# Side-chain substitutions in a nanobody directed at the molybdopterin synthase sulfur carrier subunit

The target is the bacterial molybdopterin synthase sulfur carrier subunit: MKIFLKYFSIYRDRFQKEEATRDYPSASSIKEIFLSHFQEGEDVEKFLKYTRFAVNAEFVPIETILNEGDELVFIPPVSGG

The starting nanobody is: QVQLQESGGGLVQAGGSLRLSCAASAANFSDYFMGWYRQAPGKERAAAAAAASPDIAIAADSVKGRFTISRDNAKNTVYLQMNSLKPEDTAVYYCAALYVYDPDATYWGQGTQVTVSS

Structure prediction before any mutation:
Amino acid sequence: MKIFLKYFSIYRDRFQKEEATRDYPSASSIKEIFLSHFQEGEDVEKFLKYTRFAVNAEFVPIETILNEGDELVFIPPVSGG
Amino acid sequence: QVQLQESGGGLVQAGGSLRLSCAASAANFSDYFMGWYRQAPGKERAAAAAAASPDIAIAADSVKGRFTISRDNAKNTVYLQMNSLKPEDTAVYYCAALYVYDPDATYWGQGTQVTVSS
């Protein structure tokens, strides 16, 4: 399953790019895709707690199941303006 | 409670441009993700663009490169700049606000009609 990713703010800085295209298993959730971006053993608790998500320009819960060709955006918290 | 009022819709020729505005009555506008949705005749309402903050703007593939969402938190307003309009863009355009601390709390405007003639 091909997913288009867009990175903003802290995620753009962390991954050193604004966008990526990656393959995931069919019926992958946003949570699974998000967690695949971190190293094993990395403390992801704050990222999971404060990040919000959009799919095809629609804000959606982290449990949302993606489809082929979906565009996923990781949205960091709005604090800091 | 948030109230949203869209404006700027109308009739425009293909290839033309329109700018939609959505004024929000919200105590803490920056706590809301803002979006534009559209519903064409006989179709379900679909997301067109979203602005999570002044610096985070997202457009759906069908309008990418032609539509630009922006928001002005000081004016409690979100905009949709629509360029290179096509007859397929004919729809009622709805402004939406999603409260960041309760994703089930979504507010909708009444909609503004955009008609693109060939």

Numbering is sequential along each chain rather than by an antibody scheme, and residues belong to the binder unless assigned to the target. All structures and effects on binding come from a prediction model, not from measurement.

The site combines strand and loop residues. Binder F33, A50, A52 and L98 surround target F59, while I56 and I58 cover a hydrophobic patch that includes target F8 and V73. In the framework, Y37 and A47 lie against target E58, and K64 forms a salt bridge with target E71. Each trial modifies the best design so far, called the parent.

## Trial 1

A50->D + D55->Q + I58->E + L98->V changes CDR2 and CDR3. A50 and L98 rest on target F59, I58 rests on target A57 and V73, and D55 grazes target F8. Applied to this binder, the set is predicted to be detrimental to binding. No reliable pose emerges, possibly because carboxylates at 50 and 58 would shed water to face nonpolar surfaces.

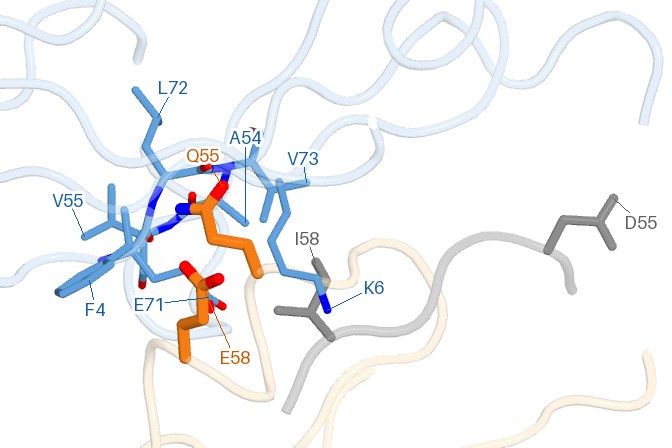
I58->E and D55->Q, overlaid on the parent's pose near target A54, E71 and V73, with old side chains gray, new ones orange and target residues blue. These views use one predicted model apiece and draw its polar contacts as dashes; the text follows the consensus of the predictions, so the two can differ.

## Trial 2

S30->T + F33->L + A50->G + A51->F spans CDR1 and CDR2. F33 contacts target R52, F59 and I75. A50 sits against target F59, which A51 only brushes, and S30 brushes target V78. The combination likely disfavors complex formation strongly. The model cannot place the variant confidently, and shrinking positions 33 and 50 may leave target F59 poorly enclosed.

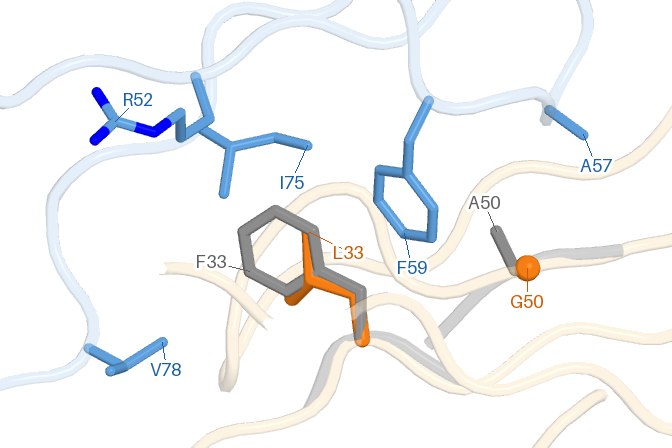
F33->L and A50->G, overlaid on the parent's pose beside target R52, F59 and I75.

## Trial 3

I58->L + L98->V alters the CDR2 residue over target A57 and V73 and a CDR3 residue on target F59. When the pair is modeled, the complex is stabilized, and the variant becomes the parent. L58 additionally reaches target F8, whereas V98 scarcely meets target F59. Leucine, branching farther from the backbone, may fit the patch better.

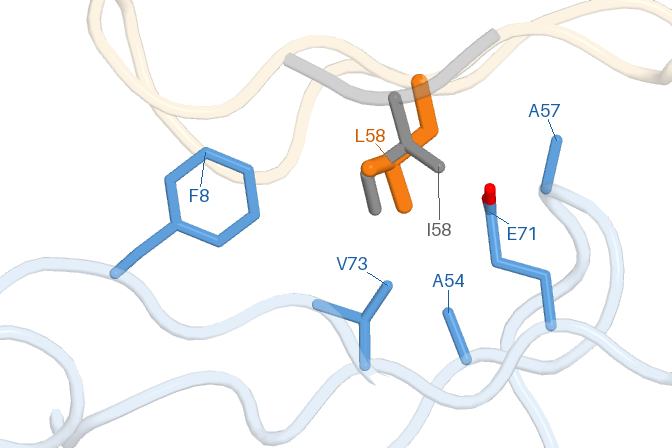
I58->L beside target F8, A57 and V73.

## Trial 4

M34->P + S53->D + V98->T + T106->R involves all three CDRs. M34 and V98 skim target F59, while S53 and T106 have no lasting contacts. The set is predicted to benefit binding and is carried forward.

R106 forms a salt bridge with target E58 and a hydrogen bond to the backbone of target F59. T98 packs against target F59, D53 meets target V78, and P34 remains marginal. Y37 now hydrogen-bonds to target E58 and P103 reaches target V60 and P61, although F33 loses target I75. The polar network around target E58 is a plausible, though not isolated, source of the gain.

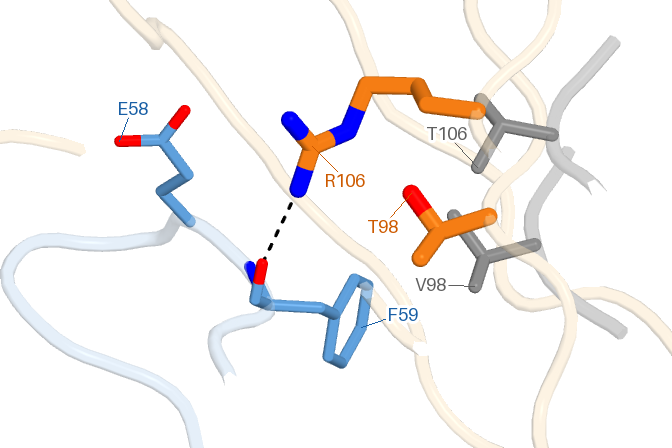
T106->R and V98->T beside target E58 and F59.

## Trial 5

F33->L + P103->Y replaces the ring on target R52 and F59 and the CDR3 proline on target V60 and P61. The pair likely weakens the complex greatly. Y103 adds target R52, but L33 loses it, T98 leaves target F59, and A50 leaves target A57. The loosened center suggests that leucine cannot reproduce the broad face of phenylalanine.

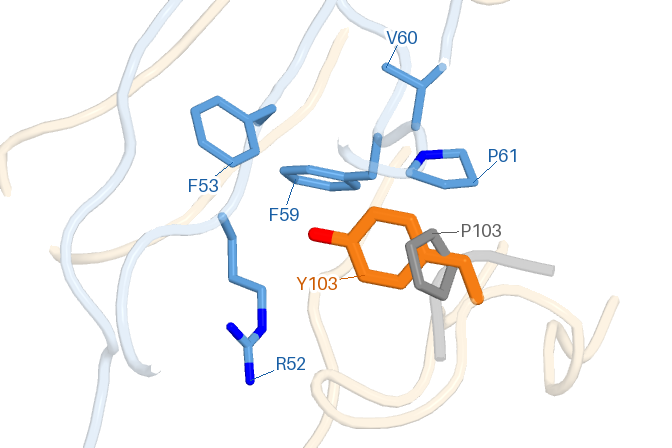
P103->Y beside target R52, V60 and P61.

## Trial 6

F33->I + T98->D changes two neighbors of target F59, with F33 also touching target R52. In the model, the complex is severely destabilized and has no dependable pose. Losing the ring and placing a negative charge near target F59 and E58 could both contribute.

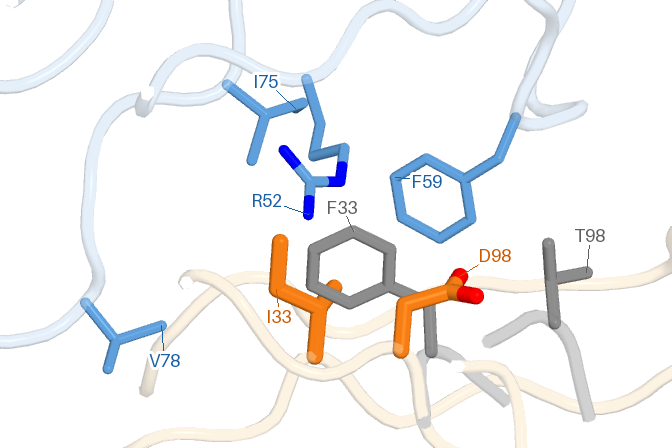
F33->I and T98->D beside target R52 and F59.

## Trial 7

L58->I + V100->T affects the leucine on target F8, A57 and V73 and a CDR3 valine whose backbone hydrogen-bonds to target R52. The predicted effect on binding is detrimental. T100 retains that bond, but I58 no longer reaches target F8. This mirrors trial 3, although the more polar threonine may share responsibility.

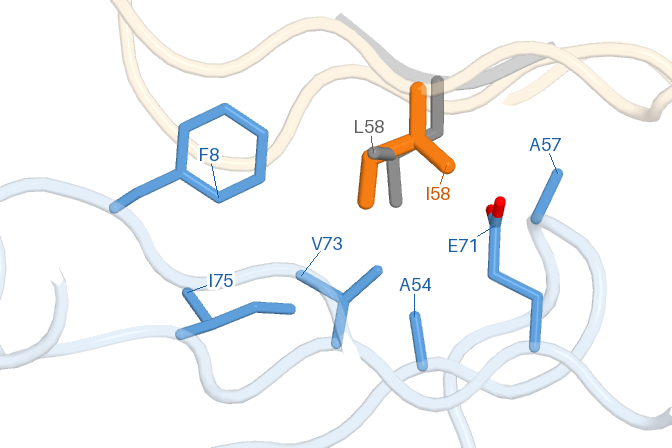
L58->I beside target F8, A57 and V73.

## Trial 8

I56->A + D104->L replaces a CDR2 contact with target F8 and a CDR3 residue that just reaches target P61. These substitutions likely disfavor complex formation markedly. No convincing pose is found, perhaps because alanine is too short to cover target F8.

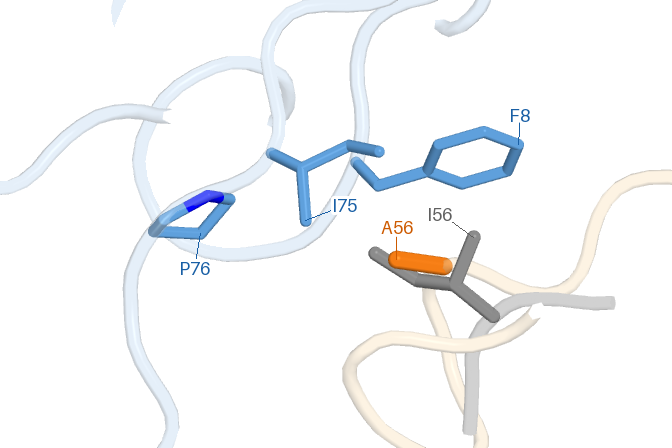
I56->A beside target F8, I75 and P76.

## Trial 9

V100->I + D104->P changes the CDR3 residues at target R52 and near target P61. When both are modeled, the complex is stabilized, and this design becomes the parent. I100 keeps the backbone hydrogen bond, and P104 has no persistent contact. F33 regains target I75, while P103 loses target V60 and P61. These contacts do not clearly explain the gain; proline may restrict the loop favorably.

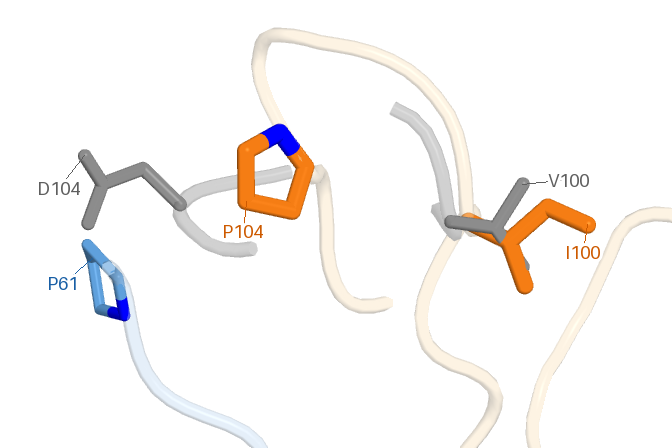
V100->I and D104->P, with target P61.

## Trial 10

A57->K + P103->Y replaces CDR2 and CDR3 residues that lack steady contacts in this parent. Applied here, the pair is predicted to be beneficial for binding, and both substitutions are retained.

Y103 lies against target R52, F59 and V60 and hydrogen-bonds to the backbone of target F53 and V60. P104 now meets target V60 and P61. Since K57 remains unengaged, tyrosine is the likelier contributor, combining aromatic packing with polar anchoring. Unlike in trial 5, it is accompanied by F33, I100 and P104, so its value may depend on context.

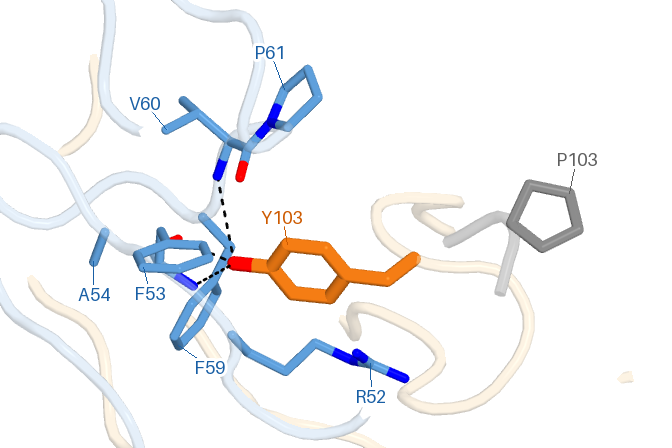
P103->Y beside target R52, F53, F59 and V60, with the old binder overlaid on the new pose.

## Trial 11

F33->L + Y103->G replaces two rings that each contact target R52 and F59. The change likely disfavors complex formation. L33 keeps only target F59, G103 makes no stable contact, and P104 loses target V60. The reduced packing at either position could account for the result.

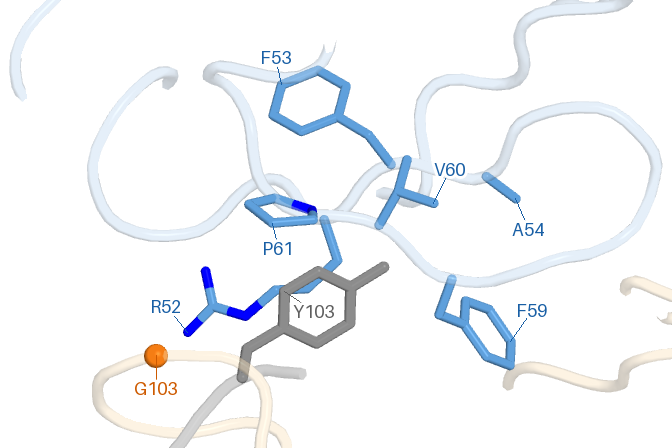
Y103->G beside target R52, F53, F59 and V60.

## Trial 12

F33->Y + A51->H alters the ring on target R52, F59 and I75 and a CDR2 residue at the margin of target F59. The modeled complex is essentially unaffected, so the parent stands. Y33 preserves the contacts of phenylalanine and H51 stays peripheral, suggesting that position 33 tolerates a hydroxyl when the ring remains.

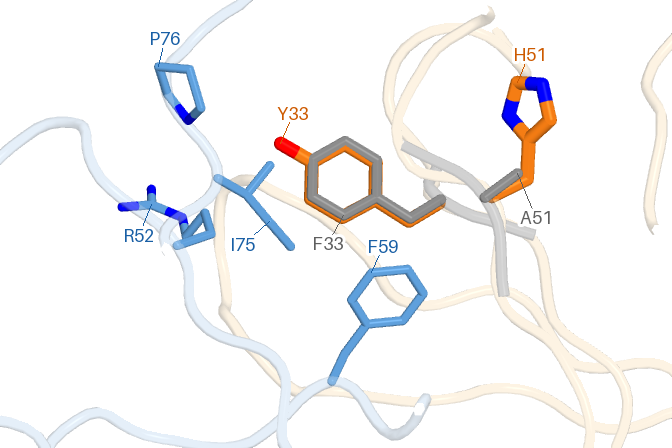
F33->Y and A51->H beside target R52, F59 and I75.

## Trial 13

A52->R + Y103->H changes a CDR2 alanine against target F59 and I75 and the tyrosine bonded to the target backbone. The pair is predicted to be highly detrimental to binding, and the pose becomes uncertain. Arginine may crowd a tight nonpolar space, while histidine lacks the reach of tyrosine.

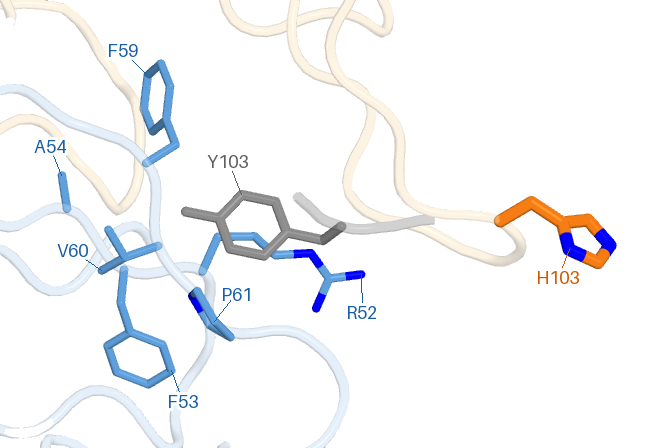
Y103->H, overlaid on the parent's pose beside target F53, F59 and V60.

## Trial 14

D53->Y + Y103->R replaces the CDR2 contact with target V78 and the ring on target R52, F59 and V60. Together they likely disfavor the complex. Y53 packs against target I75, P77 and V78 and hydrogen-bonds to the backbone of target P76 and V78. R103, however, disengages, perhaps repelled by target R52, and this loss appears to outweigh the added contacts.

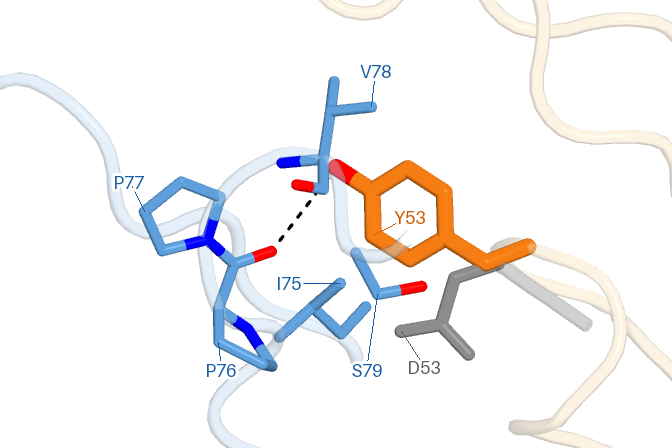
D53->Y beside target I75, P76, P77 and V78.

## Trial 15

A51->G + Y103->H changes a glancing contact with target F59 and the tyrosine anchored to target F53 and V60. When the pair is modeled, the complex is greatly destabilized. G51 remains marginal and H103 holds no steady contact. An aromatic ring alone seems insufficient at 103, although glycine may also loosen CDR2.

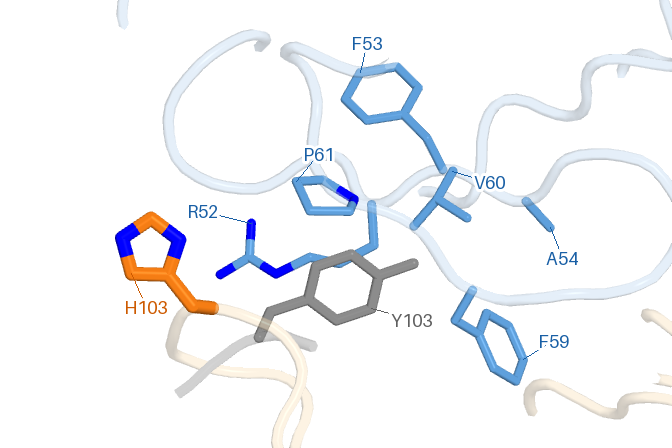
Y103->H beside target R52, F53, F59 and V60.

## Trial 16

F33->Y + A50->Y modifies the ring on target R52, F59 and I75 and the alanine against target A57 and F59. The predicted effect on binding is strongly detrimental, with no trustworthy pose. Because Y33 is tolerated in trial 12, crowding by Y50 is the more probable cause.

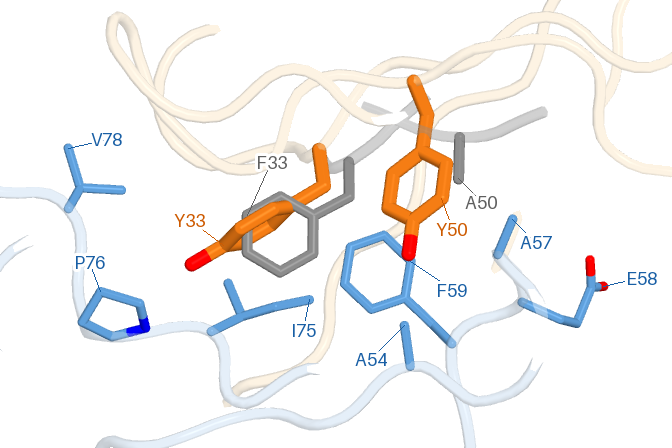
F33->Y and A50->Y beside target A57, F59 and I75.

## Trial 17

F33->M + P34->I + L58->F + A59->Y spans CDR1 and CDR2. F33 contacts target R52, F59 and I75, and L58 covers target A57 and V73. P34 and A59 lightly touch target F59 and A57, respectively. The set likely disfavors complex formation strongly. The model settles on no pose, possibly owing to the lost ring at 33 or the extra bulk at 58 and 59.

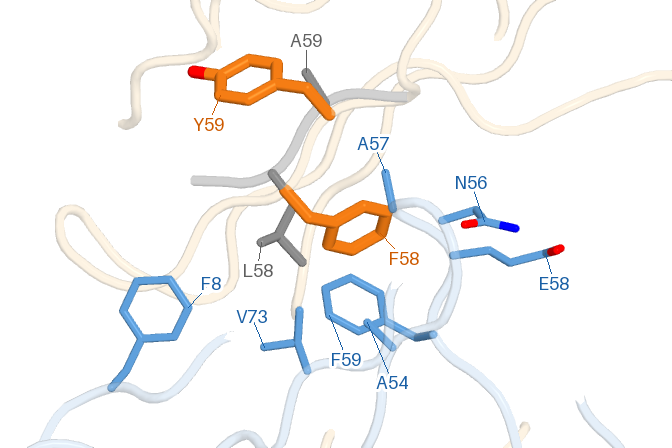
L58->F and A59->Y, overlaid on the parent's pose near target F8, A57 and V73.

## The resulting design and the target's preferences

The best design comes from trial 10 and incorporates the substitutions retained in trials 3, 4 and 9. It has a confidently modeled interface and is predicted to bind far better than the starting nanobody.

Its sequence is: QVQLQESGGGLVQAGGSLRLSCAASAANFSDYFPGWYRQAPGKERAAAAAAADPDIKLAADSVKGRFTISRDNAKNTVYLQMNSLKPEDTAVYYCAATYIYDYPARYWGQGTQVTVSS

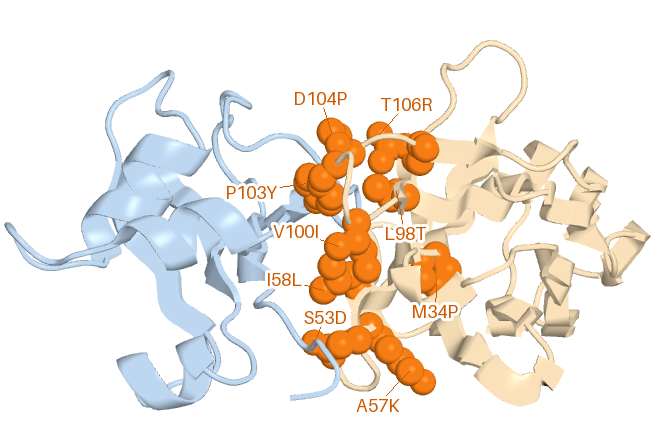
The final complex, with the target pale blue, the binder pale orange and side chains that differ from the start as orange spheres.

Since substitutions are always tested in combination, preferences at individual positions remain inferences. The predictions favor enclosing target F59 with phenylalanine or tyrosine at binder position 33, alanines at 50 and 52, and a small uncharged residue such as threonine at 98. Tyrosine at 103, alongside I100 and P104, extends this packing and bonds to the backbone of target F53 and V60.

Around that center, the predictions favor aliphatic I56 and L58 over the patch containing target F8 and V73. Polar partners suit the acidic residues: R106 and Y37 for target E58, and K64 for target E71.

The modeled outcomes argue against aliphatic residues at 33, bulk at 50 or 52, truncation at 56, and acidic side chains at 50, 58 or 98. They likewise disfavor exchanging Y103 for glycine, histidine or arginine, even when new contacts form elsewhere.